Researcher: The target is the immunoglobulin domain-containing protein oig-1 from Caenorhabditis elegans: KSSHIEDLDFTDHTNGSPKISRSSYFKQDFRLGYKLKLFCESSGNPRPQIVWYHRGVEVNPDHNRTIRFSIHGDTVSSHLEVDPTSIGDKGEYECVATNLKGSRVKKFLTDYQY

The starting minibinder is: SIEDLIREALRAAREVLRTDSARARRRLRRRQRRLLREIEEDDDDDEDLKLIARNVAFVRADKLPRSVFRAQLRVLIQVIRNYIAEREAQQ

This is the structural model for those sequences.
């Protein structure tokens, strides 16, 4: 809406919306039965929340999956670890960092090796 | 009130997430436009509430992947709940 959206937004990506500052590489293959580790770090004001997705479904901790978070100022880091892995753990993963101002997504593609 | 309009818009957004129908999307946009109008007309200087309202009014179901839309909605719901709880604790 033009009347309240002023072009005065000096368009600065430091307006507090989430940014991905560090992450694992896009391609992350694993060996069946061994560990898959994905890492994602985001900053923003307010500090973002990170949620992991696998093939469009939110990843929840369970016997084989752990999600760890580490907080430092306006930055949050998260590790997703799948151990042991199975055939079903391949495919697209996403780290979605979100605060009230928006979201940023980092994608990963995984496949297994024998 | 702006607060009531936030709740109505978030409820409509949840319905879009659940049904993903054209009707639900139109309802969401209508409520978002109503919310933006109320923000502009309201002389209250509650900057926190207006910031929440503005971000609710700009969440775009039609431009976001479903996972991102869900994540944004979750955060916005948490933020408005926290706002209300803090205000009530001060009274």
């Amino acid at each position: 809406k033009s009347s309240h959206i002023e072009d005065l937004d000096f368009t600065d990506h430091t307006n507090g919306s989430p940014k991905i500052s560090r992450s694992s590489y896009f391609k992350q293959d694993f060996r069946l039965g061994y560990k898959l580790k994905l890492f994602c770090e985001s900053s923003g004001n307010p500090r973002p929340q990170i949620v992991w997705y696998h093939r469009g479904v939110e990843v929840n901790p369970d016997h084989n999956r752990t999600i760890r978070f580490s907080i430092h100022g306006d930055t949050v880091s998260s590790h997703l670890e799948v151990d042991p892995t199975s055939i079903g753990d391949k495919g697209e993963y996403e780290c979605v960092a979100t605060n009230l101002k928006g979201s940023r997504v980092k994608k990963f593609l995984t496949d297994y090796q024998y | 009130s702006i607060e009531d309009l936030i709740r109505e818009a978030l409820r409509a957004a949840r319905e879009v997430l659940r049904t993903d129908s054209a009707r639900a999307r139109r309802r969401l946009r209508r409520r978002q436009r109503r919310l933006l109008r109320e923000i502009e007309e309201d002389d209250d200087d509650d900057e926190d509430l207006k910031l929440i309202a503005r971000n609710v009014a700009f969440v775009r179901a039609d431009k976001l992947p479903r996972s991102v839309f869900r994540a944004q909605l979750r955060v916005l719901i948490q933020v408005i709940r926290n706002y209300i709880a803090e205000r009530e604790a001060q009274q």

Modeller: All structures and binding effects here are computed rather than measured.

Researcher: The first step is the binder mutation P65H. Does the binder attach better than before?

Modeller: No, it is predicted to attach far less well. P65 sits in a binder loop with no steady target contact, yet with histidine there the complex cannot be modelled reliably. The contacts don't explain this; proline's rigidity may help shape the loop.

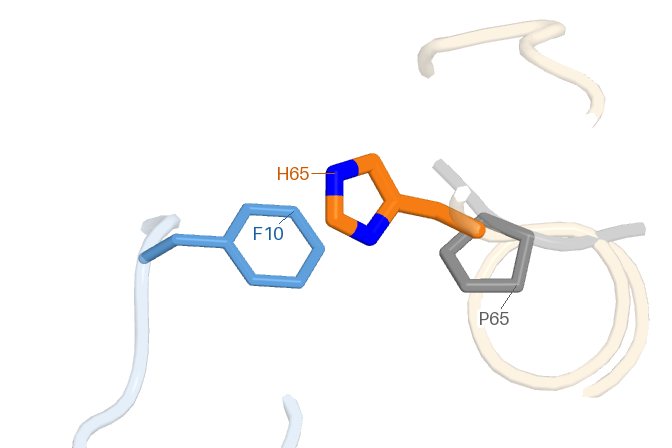
P65H near target F10, with the old side chain in gray, the new in orange and target residues in blue. Here and below, any dashes link polar atoms that lie close in one sampled model; a bond that most other predictions lack is treated as absent in the text.

Researcher: Is binding diminished in the A71V variant?

Modeller: Yes, predicted binding is greatly diminished. A71, in helix 4, only grazes target Y53, V96 and T98, and valine leaves no convincing bound arrangement. Its branched side chain probably needs more room than these strands allow. The starting design remains the running best.

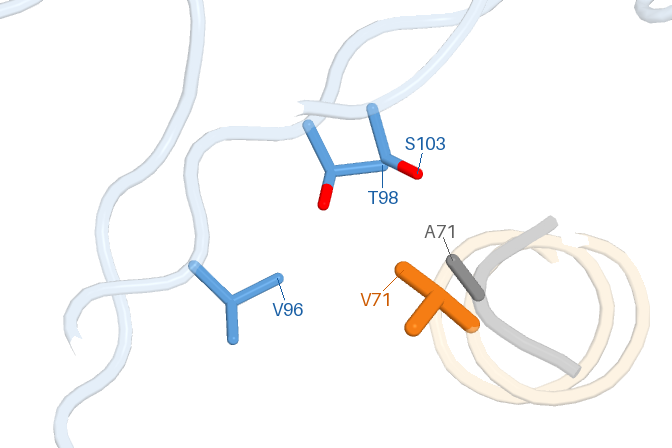
A71V near target V96, T98 and S103, with the old binder overlaid on the new pose.

Researcher: Can N55Q with D62Q be regarded as beneficial for engaging the target?

Modeller: Yes, the pair is predicted to be beneficial. Position 55, in helix 3, rests against target L100 before and after, while loop position 62 has no lasting contact either way. The binder shifts, however: its F58 now meets target T11 and G102, and its R66 hydrogen-bonds to the backbone of target G56. In exchange, binder L51 leaves target L100, binder Q72 leaves target T98, and the backbone of binder S67 loses its hydrogen bond to target Y53. Neither mutation can be credited alone, and both are carried forward.

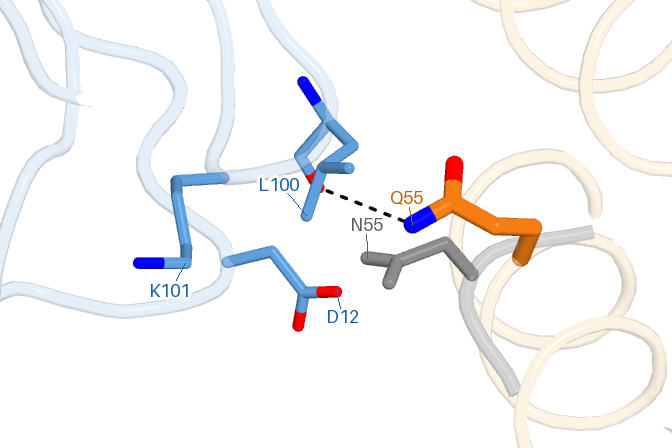
N55Q beside target D12, L100 and K101.

Researcher: Do R54F and V75W give better affinity than the running best has?

Modeller: No, much poorer predicted affinity. Binder R54, in helix 3, forms a salt bridge with target D12 and both hydrogen-bonds to and leans on target H13. Binder V75, in helix 4, sits against target L100. The variant has no dependable placement. Phenylalanine removes the charge and tryptophan adds considerable bulk, so either could be responsible.

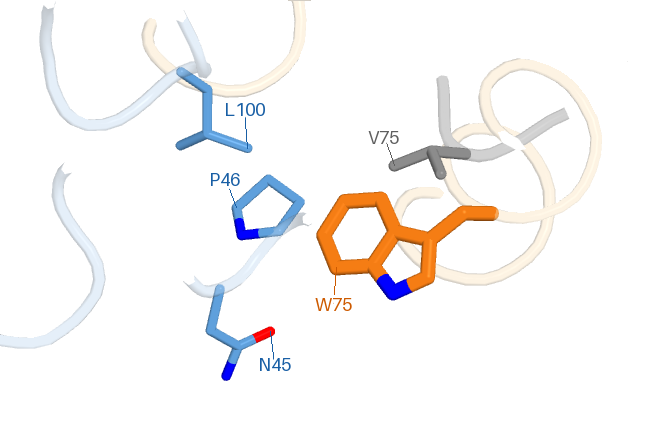
V75W near target N45, P46 and L100, with the old binder overlaid on the new pose.

Researcher: Does R74K improve binding?

Modeller: Yes, modelled binding improves, and K74 joins the running best. Both arginine and lysine reach from helix 4 to form a salt bridge with target E58. The shorter lysine may fit that spacing more comfortably, but the unchanged contacts don't establish why.

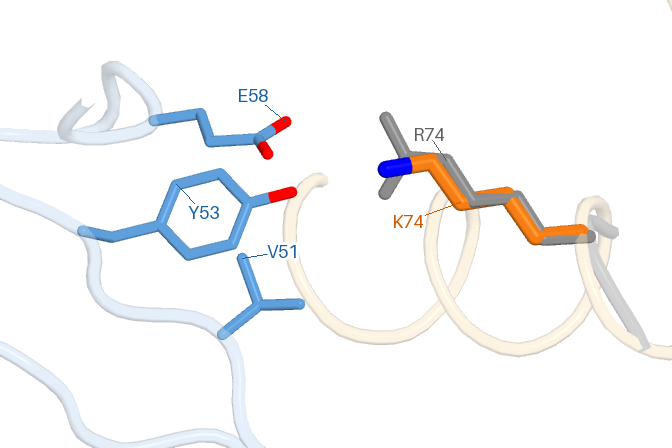
R74K with target V51, Y53 and E58.

Researcher: Which label fits Q62E: beneficial, detrimental or neutral?

Modeller: Detrimental, and strongly so in the prediction. Q62 in the binder loop just brushes target F10, and with glutamate the binding geometry becomes uncertain. A negative charge may be unwelcome near that aromatic ring, although the starting design does dock with aspartate here. Q62 stays.

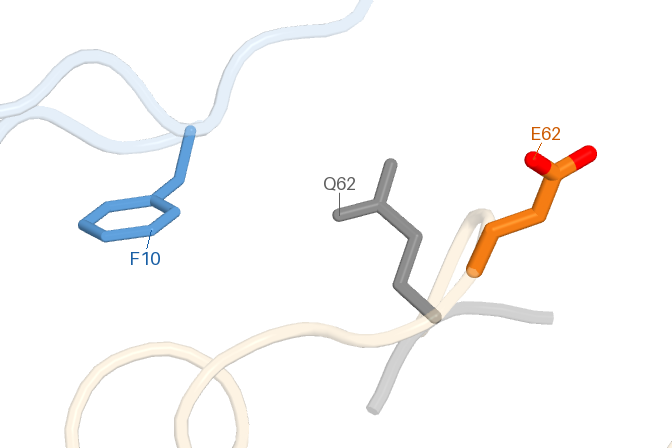
Q62E near target F10.

Researcher: After R54K and A71S together, does the binder attach better?

Modeller: No, it is expected to attach much less well. In the current running best, binder R54 has no steady partner, and lysine only skims target D12. Serine at binder position 71 keeps alanine's contact with target T98 and adds a hydrogen bond to target Y53. Elsewhere, binder L51, F58 and S67 gain contacts, while binder V68 and Q72 stop packing against target S103 and G102, respectively. Burying a hydroxyl might cost more than its hydrogen bond repays, but this step cannot separate the mutations. The pair is dropped.

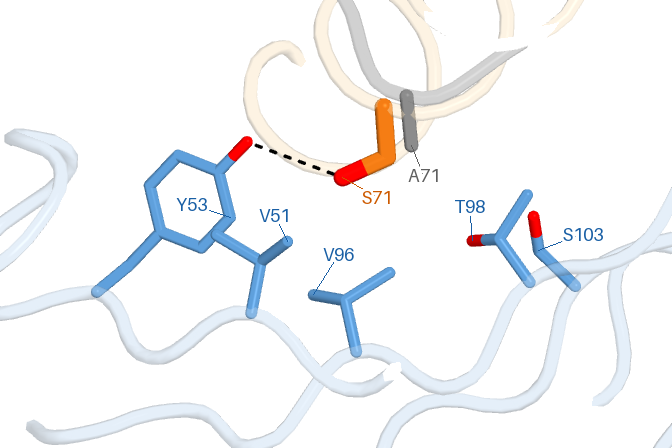
A71S among target Y53, V96, T98 and S103.

Researcher: Is binding diminished with F58L and E86K?

Modeller: No, computed binding is about the same. In helix 3, leucine trades phenylalanine's contacts with target T11 and G102 for target K101, so another hydrophobic side chain seems able to serve. Position 86, in helix 4, has no stable contact with either charge. Binder R54 gains a hydrogen bond to target T14, and target N99 gains packing from binder V75 but loses its backbone hydrogen bond with binder Q72. The running best is unchanged.

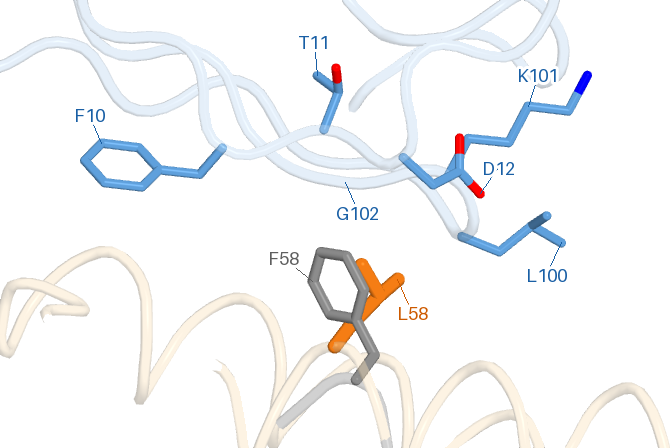
F58L beside target T11, K101 and G102.

Researcher: Can D42L be considered beneficial?

Modeller: No, it is predicted to be highly detrimental. D42 lies in a binder loop without any persistent target contact, yet the leucine variant finds no credible docking. The contacts offer no explanation; a greasy residue in this acidic stretch might disturb the binder itself.

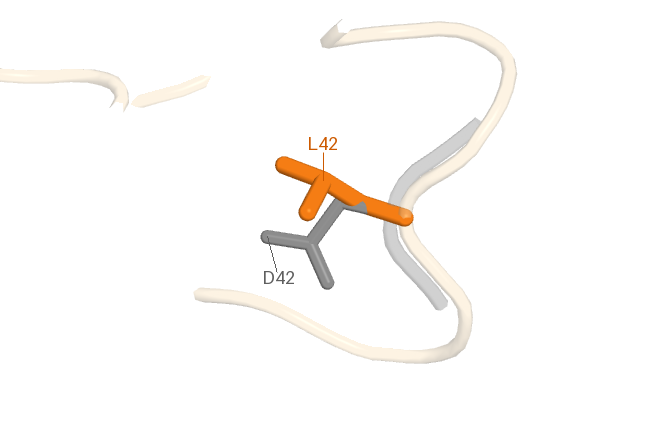
D42L, with the old binder overlaid on the new pose and no target residue close enough to draw.

Researcher: Does R54K alone give better affinity than the running best?

Modeller: Yes, better predicted affinity, so it is kept. Where arginine has no steady partner, lysine forms a salt bridge with target D12, plausibly by placing its charge more suitably. Binder F58 also picks up target K101, while binder Q72 loses its hydrogen bond to the backbone of target N99. Since R54K helps alone on the same background, the earlier pair's loss points to A71S, by itself or in combination.

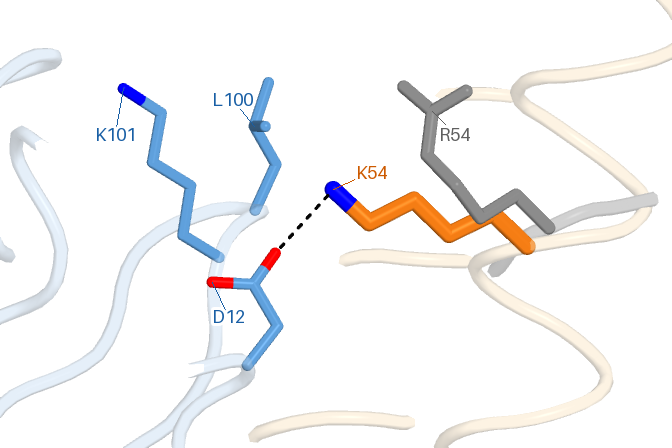
R54K with target D12, L100 and K101.

Researcher: Does R70H improve binding?

Modeller: No, it's roughly neutral in the prediction. R70, in helix 4, scarcely reaches target Y53. Histidine hydrogen-bonds to that tyrosine, and so does the backbone of binder S67. But binder F58 loses target D12, and binder R66 loses its bond to the backbone of target G56. These changes may cancel out, and R70 stays.

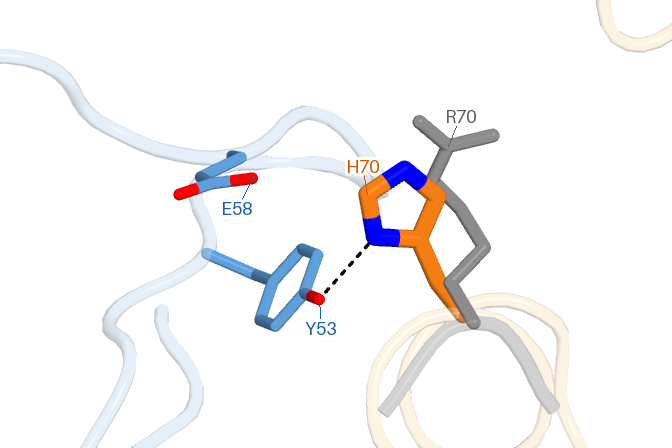
R70H near target Y53 and E58.

Researcher: Is T19N with F58L beneficial, detrimental or neutral?

Modeller: Neutral, as modelled. Position 19, in helix 1, holds no target contact before or after. Binder F58 lies against target T11, D12, K101 and G102, whereas leucine only grazes that patch. Binder L51 and K54 gain packing with target L100 and D12, respectively, perhaps compensating, though binder V68 loses target S103. Neither mutation is kept.

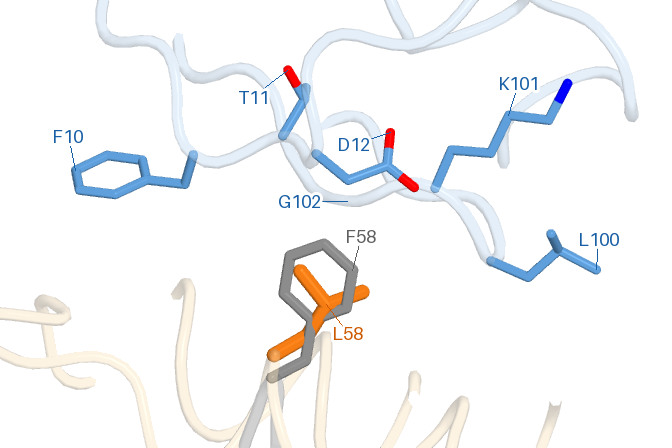
F58L among target T11, D12, L100, K101 and G102.

Researcher: Does the binder attach better after V75I?

Modeller: No, predicted attachment is far weaker. Binder V75 nestles against target L100, and with isoleucine no trustworthy complex emerges. The chemistry is similar and only a methylene is added, which suggests a tight space, consistent with the variant containing V75W.

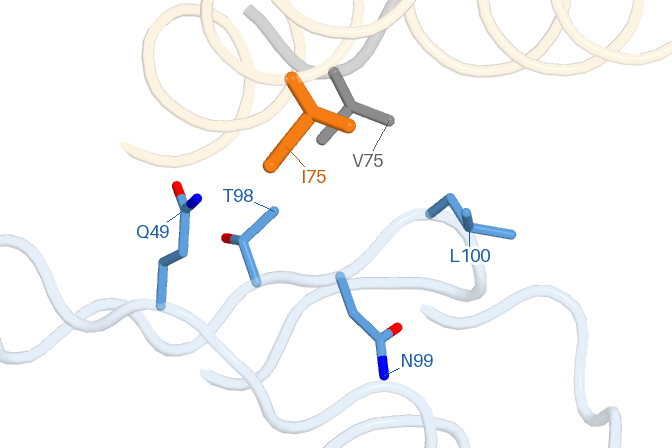
V75I near target Q49, T98, N99 and L100.

Researcher: Is binding diminished with F58S and K74H?

Modeller: Yes, computed binding falls sharply, with no well-defined bound position. Serine is too small and polar to replace the ring lying against target T11, D12, K101 and G102. Histidine, mostly uncharged, is a poor substitute for lysine opposite target E58. Either or both may explain the loss, and both are discarded.

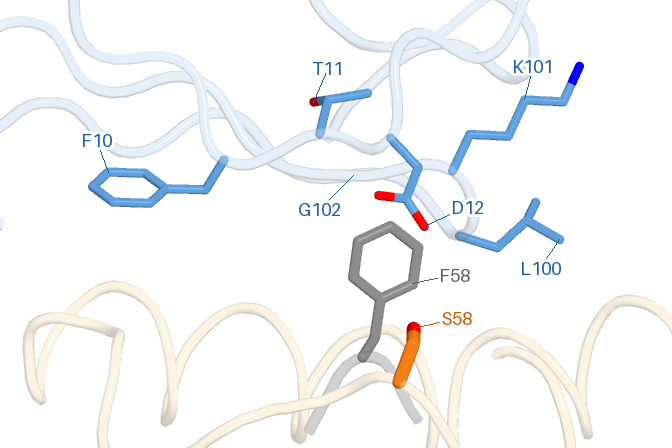
F58S beside target T11, D12, K101 and G102.

Researcher: Which design is best overall?

Modeller: The one carrying R54K, N55Q, D62Q and R74K. It is predicted to bind far better than the start, with moderate confidence in its interface. Its sequence is: SIEDLIREALRAAREVLRTDSARARRRLRRRQRRLLREIEEDDDDDEDLKLIAKQVAFVRAQKLPRSVFRAQLKVLIQVIRNYIAEREAQQ

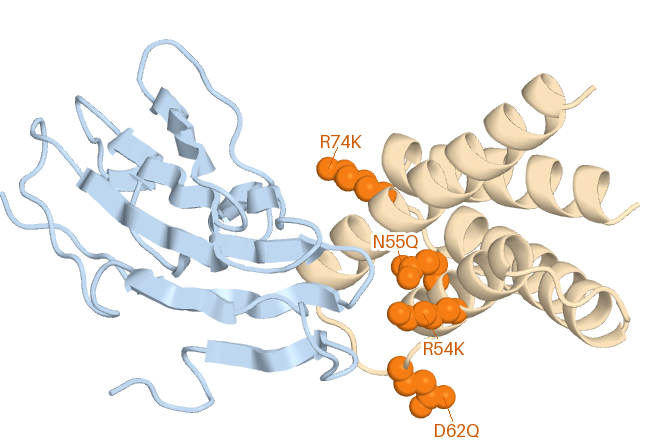
The whole final complex, with the target pale blue, the binder pale orange and side chains that differ from the start as orange spheres.

Researcher: What does this target want from a binder?

Modeller: The predictions favor close packing by helices 3 and 4, flanked by lysines at binder positions 54 and 74 that pair with target D12 and E58. They favor a small alanine at 71 against target T98, with valine at 75 and glutamine at 55 against target L100. Position 58 suits a sizeable hydrophobic residue, with leucine apparently doing about as well as phenylalanine.

Binder L64, P65 and V68 cover target F10. Polar side chains supply hydrogen bonds: binder R66 to target G56, binder S67 to target E94, and binder Q72 to target G102 and S103.

The predictions argue against extra bulk at 71 or 75, glutamate at 62, histidine at 65, leucine at 42 and probably serine at 71. Loop residues can matter without steady target contact, and an added hydrogen bond need not improve predicted binding.